User: The binder covers a sheet of mostly nonpolar and aromatic side chains, and a neighboring loop, on adenosylmethionine decarboxylase from Chloroflexota. How does this helical minibinder sit there?

Target: MHLIIDGYGSNVEILKSEEFIYRLLDQYPAEIGMTKISSPVVVRYTGDDWGISGFVMIAESHISIHTFVERCYVNIDVFSCKDFDAEQAIKDLSERLQLTERTTQLIDRDGQRFSRPGEKDRIAYTRL

Starting binder: HHHLSRREQARRIVGRTRQSVVVAREAMRELAREEAEARSGEARERARRLRRRARRIAIEHAETELEMLEILGDREAYEEMARIYEELMAGS

The two are predicted to dock like this:
């Protein structure tokens, strides 16, 4: 199961905060019944379209968050080989990140990978 | 947001997949340091196992990135990510 959230209208102070993103990745997996297997990694990236990138490995796969501070935009990926309550995750993450608008995609990617150029796999999209 | 064209969707995916490759590779570097500093075989093997998992995650995102860059026709970015992908496939 792969949940994609594209969030908009967030608070700039949250989106530029390495500490906030770290704490979110450190604490949130347990709230959806997932177990961290390593500490989160958070990197500030600079230059055009700057922000914070965060990543945490969980027993079921991983969670990543990327902020784009000048655009007040965040994307979140929740990858899990087991099911989780995607609607609750969308609600919780929207509240924590103070999103005013979002789009979401839920993809069932059983054994799937993207092919190299010249090969194609199908990607299923679900909008909520 | 409104319905996005295929190219606009690819541009959004490219941005997040590239950053996911960057942060997964940083996790690989941290785990390589943990492996080198490990004081027991168990700690060393745990760090090695986790690094392999982070590498697999980076590979998956790099493959997505390459597909999206092909859609965009961005040859320079494609070749840059292809080099990173080759490094990941070599076990770096």

Advisor: Its first helix lies across target V41, F55 and H66, and its second meets target I37, M57 and H62. Every structure and outcome here is a computed prediction, not a laboratory measurement.

User: Would S20E hurt how the binder sticks?

Advisor: No, it should help, and it becomes the baseline. Binder S20 hydrogen-bonds to target H66, while the longer glutamate also reaches S64. The pose shifts, and binder R16 gains a salt bridge with target D77. The added reach may outweigh placing glutamate's negative charge near that same aspartate.

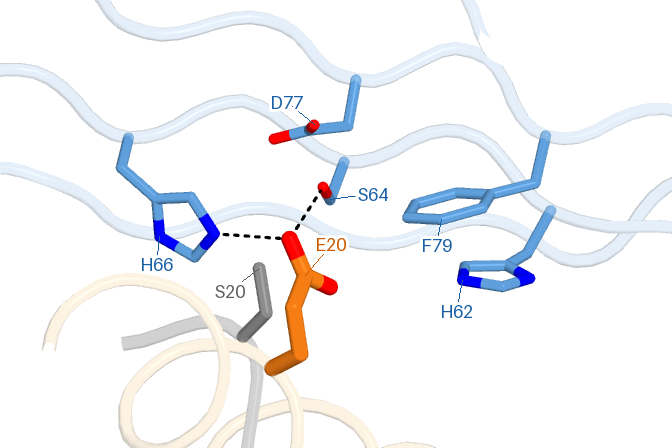
S20E near target S64, H66 and D77, with the old side chain gray, the new one orange and target residues blue. In every panel, a dashed line is a polar contact in that particular model; a bond that most other predictions lack is treated as absent in the text.

User: Is R6G+E60D a poorer binder than the baseline?

Advisor: Yes, far poorer in the prediction, with no reliable placement on the target. Neither original residue makes a steady contact, so contacts don't explain it. Glycine and aspartate both favor helices less than the residues they replace, which might unsettle the binder.

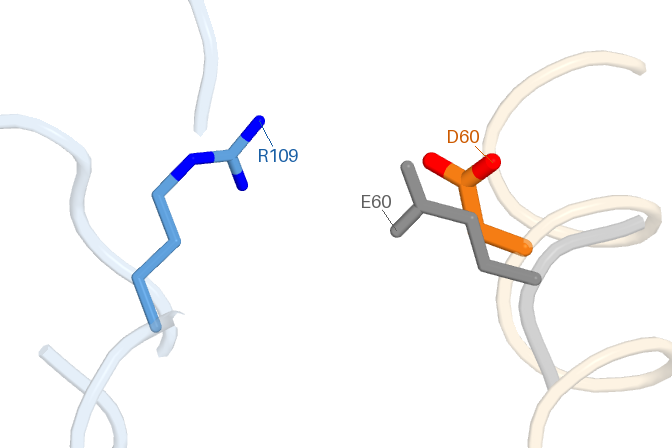
E60D beside target R109.

User: Is V23T deleterious to binding?

Advisor: Yes, it is predicted to be severely deleterious. Binder V23, in the first helix, rests against target S53, G54 and F55, and with threonine the binding mode becomes uncertain. The shapes are similar, so the likely problem is burying a hydroxyl where a methyl sat.

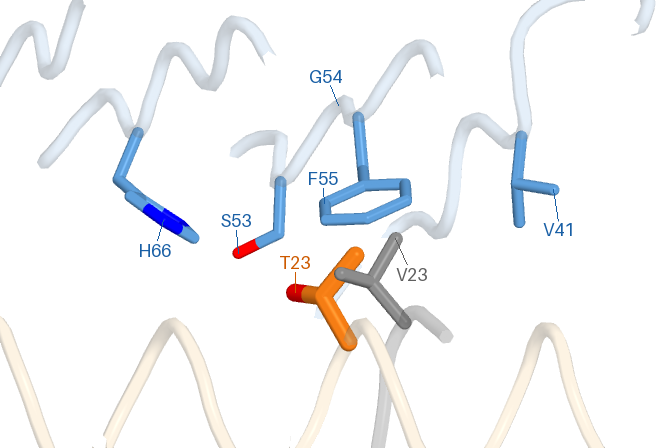
V23T among target S53, G54 and F55.

User: What's the binding verdict on E26K?

Advisor: Unfavorable: weaker predicted binding. Lysine keeps glutamate's contacts with target V41 and V43 and adds a hydrogen bond to the V42 backbone. But the pose shifts, costing binder R16 its salt bridge and binder A24 its contact with target F55. Those losses may outweigh the new bond.

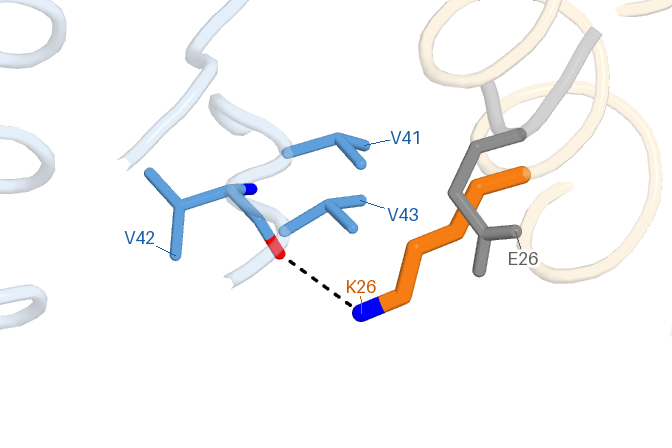
E26K beside target V41, V42 and V43.

User: Is Q19R an upgrade over the baseline?

Advisor: Yes, it's a predicted upgrade, and it carries forward. Binder Q19 lies against target H66 and F68. Arginine keeps both, adds Y45, and hydrogen-bonds to S53 and the backbone of D49, I52 and T67. Its long chain and several hydrogen-bond donors seem well matched to this aromatic-lined site, although the pose shifts and binder R16 loses its salt bridge with target D77.

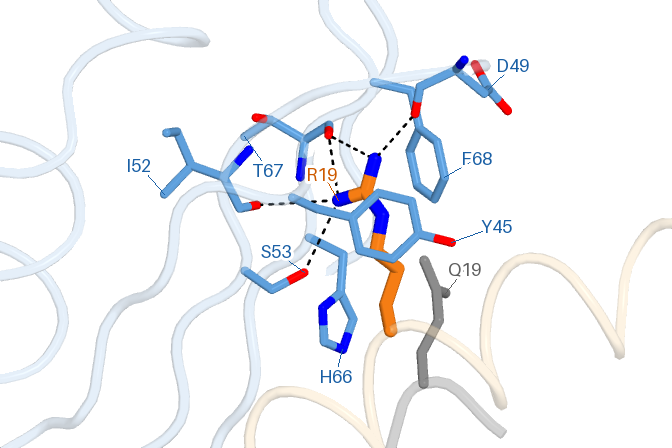
Q19R among target Y45, D49, I52, S53, H66, T67 and F68.

User: Would A54D hurt binding?

Advisor: Yes, it's predicted to hurt badly, leaving no convincing complex. Binder A54, in the second helix, only grazes target M57. Aspartate probably forces extra bulk and a charge into a tight, greasy space.

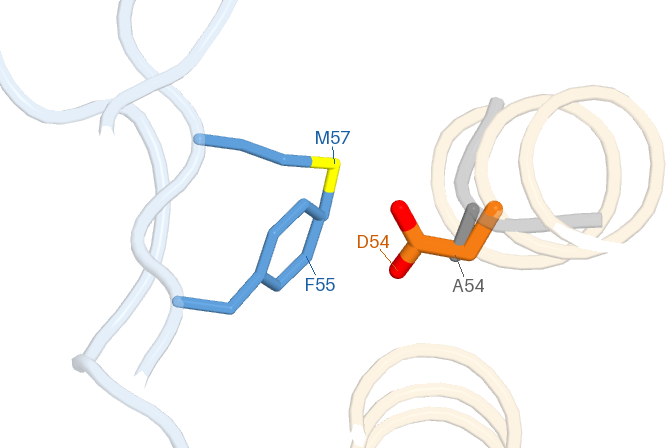
A54D near target F55 and M57, with the variant overlaid on the earlier pose.

User: Is G15M+E60K a poorer binder?

Advisor: No, it is predicted to bind better and is the new baseline. Binder G15 hardly reaches target F68, whereas methionine settles against F68, R71 and Y73. Position 60 merely trades a glancing contact with target L128 for one with F79. Filling the space at 15 is a plausible explanation, but neither mutation appears alone.

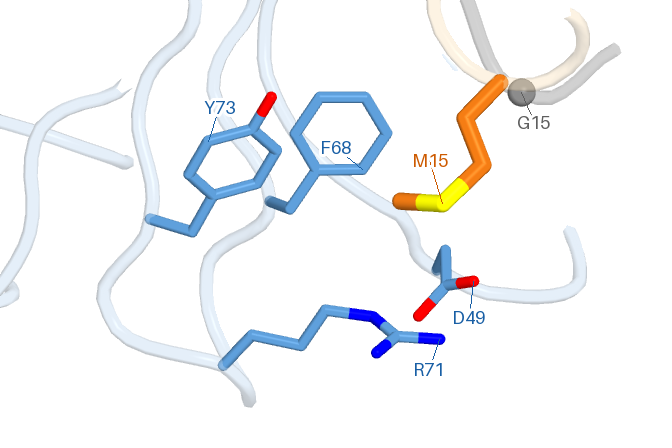
G15M beside target F68, R71 and Y73.

User: Is R19S+A54L deleterious?

Advisor: Yes, strongly so in the prediction, which finds no dependable pose. Serine is too short to reproduce binder R19's hydrogen-bond network, and leucine may crowd target M57, which binder A54 now touches. Either could be responsible.

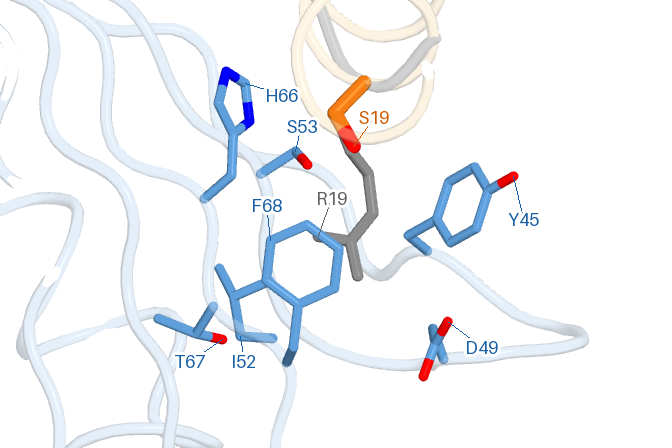
R19S near target Y45, S53, H66 and F68, with the variant overlaid on the earlier pose.

User: What's the verdict on R19N+V23P?

Advisor: Unfavorable: much weaker predicted binding, without a settled position on the target. Asparagine lacks arginine's reach. Proline replaces a valine nestled against target V41, V43 and F55, and may also kink the first helix. Their effects can't be separated.

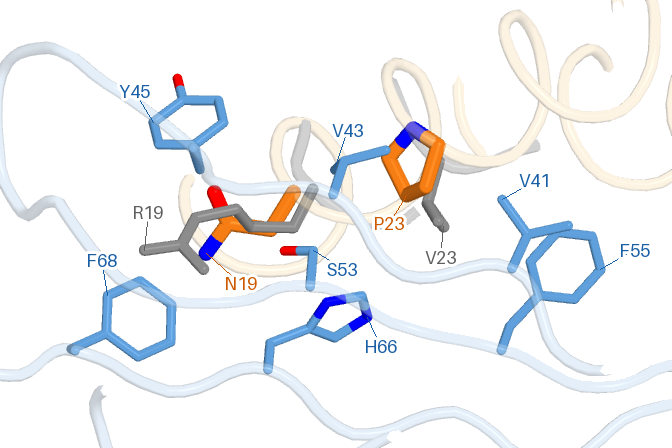
R19N+V23P facing target V41, V43, Y45, F55 and H66, with the variant overlaid on the earlier pose.

User: Is R19D+I57V an upgrade?

Advisor: No, it's a steep predicted downgrade, and the docking is unreliable. Aspartate cannot donate arginine's hydrogen bonds to the target backbone. Valine shortens binder I57, which sits against target F55, M57 and H62. Both changes could contribute.

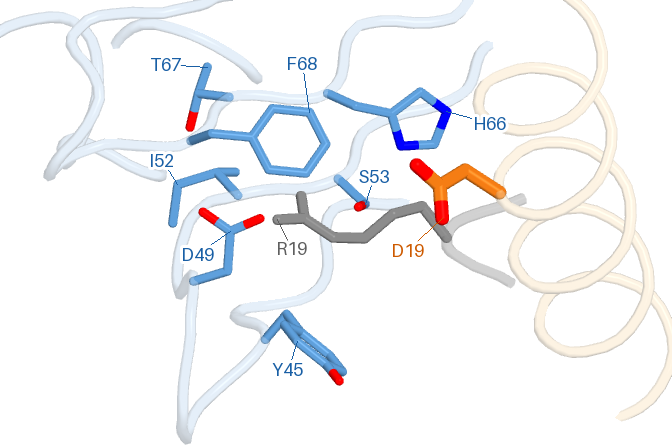
R19D near target D49, I52, S53 and T67.

User: Would V22Y hurt binding?

Advisor: No, likely no real effect, so the baseline keeps valine. Binder V22 leans on target Y45, and tyrosine adds V43. There seems to be room for a ring, but little reward for it.

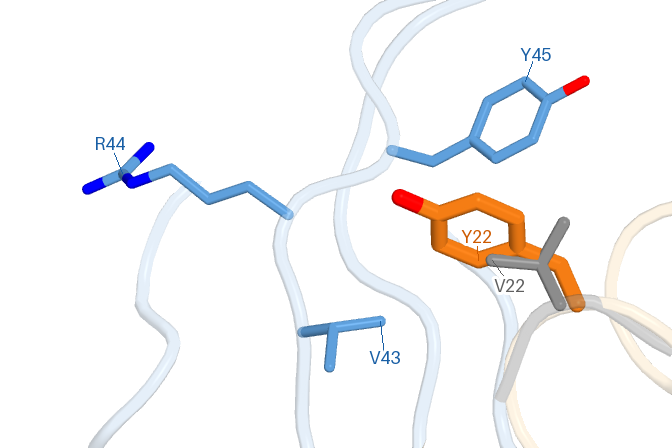
V22Y beside target V43 and Y45.

User: Is E26S a poorer binder?

Advisor: No, it is predicted to be equivalent, and glutamate stays. Serine only brushes target V41 and V43, where glutamate rests against them. That packing and the negative charge therefore look dispensable, suggesting that E26K suffers from what lysine introduces.

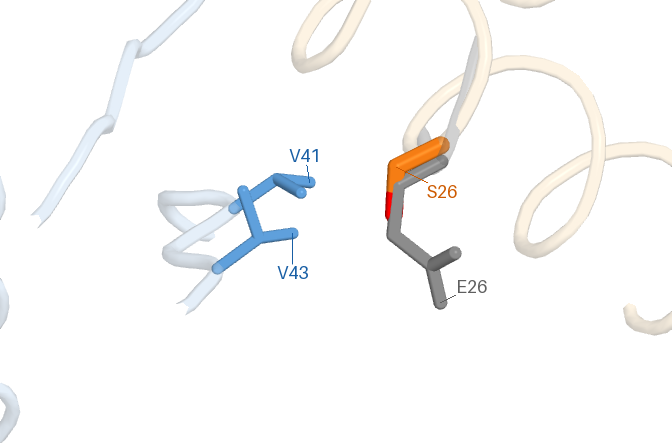
E26S beside target V41 and V43.

User: Is E20Q+E30R deleterious?

Advisor: No, it is predicted to be advantageous and becomes the baseline. Binder Q20 keeps the hydrogen bond to target H66, gives up the one to S64 and gains contact with F55. It also removes the negative charge near target D77. Binder E30 rests on target V41, while arginine only skims V41 through V43. Keeping the reach at 20 without the repulsion is an appealing explanation, though R30 may contribute.

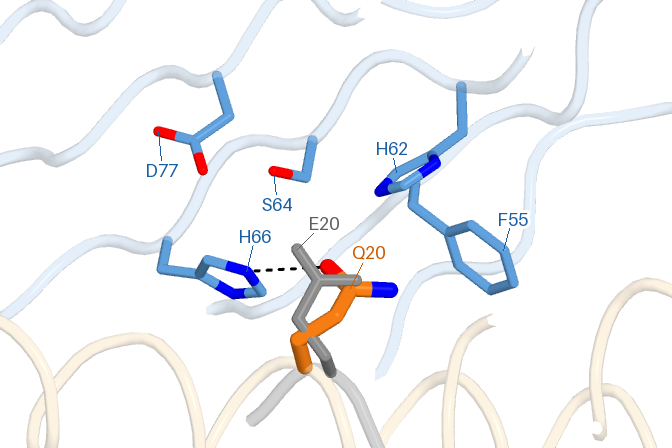
E20Q among target F55, S64, H66 and D77.

User: What's the verdict on Q9I?

Advisor: Indifferent: no real change in predicted binding, so it isn't kept. Binder Q9 barely reaches target P117, and isoleucine finds no steady partner. Binder R16 also loses contact with target I4, apparently at little cost.

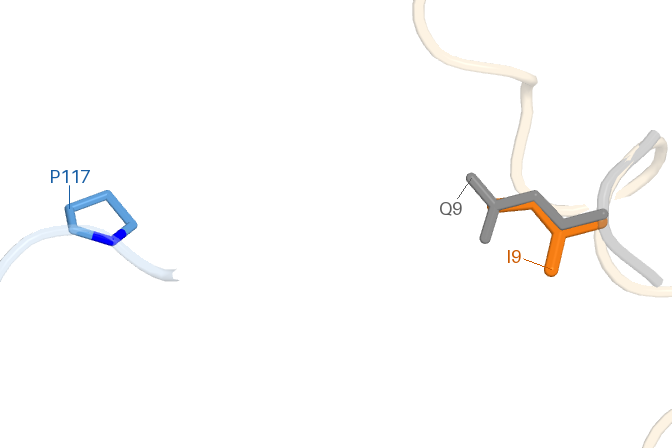
Q9I near target P117.

User: Is R12K an upgrade?

Advisor: No, it's predicted to be a sideways move, and arginine stays. Binder R12 lightly touches target D6, Y8 and T103, while lysine hydrogen-bonds to Y8. A bond at this edge of the interface may offer little over bonding to water.

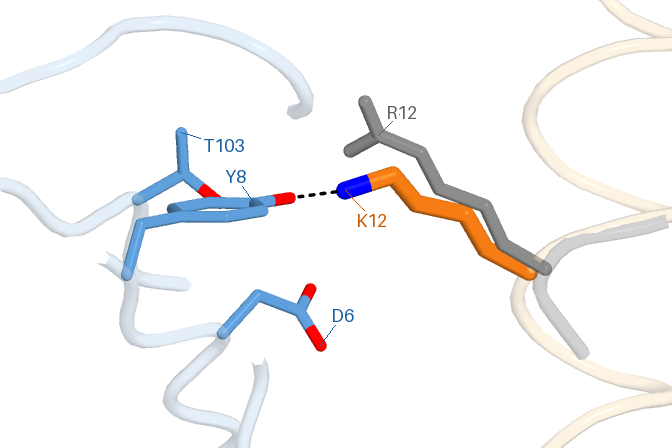
R12K near target D6, Y8 and T103.

User: Would L50Y hurt binding?

Advisor: Yes, it's predicted to hurt, so leucine stays. Binder L50, in the second helix, fits against target I37, S38 and M57, but tyrosine retains only I37. Binder R16 also switches its salt bridge from target D77 to D6, and binder Q20 loses target F55. The rigid ring probably fits this spot less well.

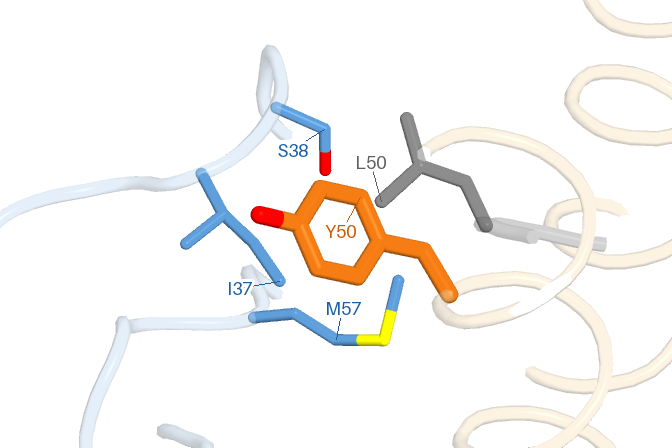
L50Y beside target I37, S38 and M57.

User: Which design comes out best, and what does this target want?

Advisor: The best carries G15M+Q19R+S20Q+E30R+E60K. It is predicted to bind far better than the start, with a confidently modelled interface.

Final binder: HHHLSRREQARRIVMRTRRQVVVAREAMRRLAREEAEARSGEARERARRLRRRARRIAIKHAETELEMLEILGDREAYEEMARIYEELMAGS

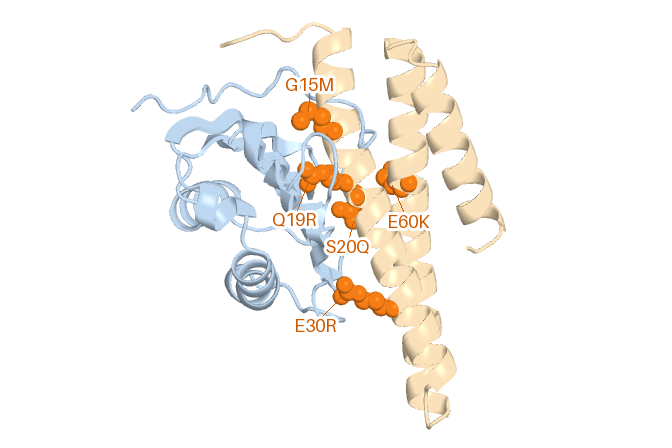
The final complex, with the target pale blue, the binder pale orange and side chains that differ from the start as orange spheres.

On the binder's first helix, the predictions favor arginine at 19, reaching the target backbone beside Y45 and F68, and nonpolar valine at 23 against target F55. They favor a longer hydrogen-bonding side chain than serine at 20, facing target H66. Neutral glutamine there and methionine at 15 both look suitable, though each arrives with a second mutation. On the second helix, they favor keeping L50, a small A54 and probably I57 around target M57.

Binder positions 9, 12, 22 and 26 tolerate some change without predicted gain. The predictions argue against a hydroxyl at 23, lysine at 26, tyrosine at 50 and aspartate at 54. From paired mutations only, they also caution against short side chains at 19 and against introducing glycine or proline into the first helix.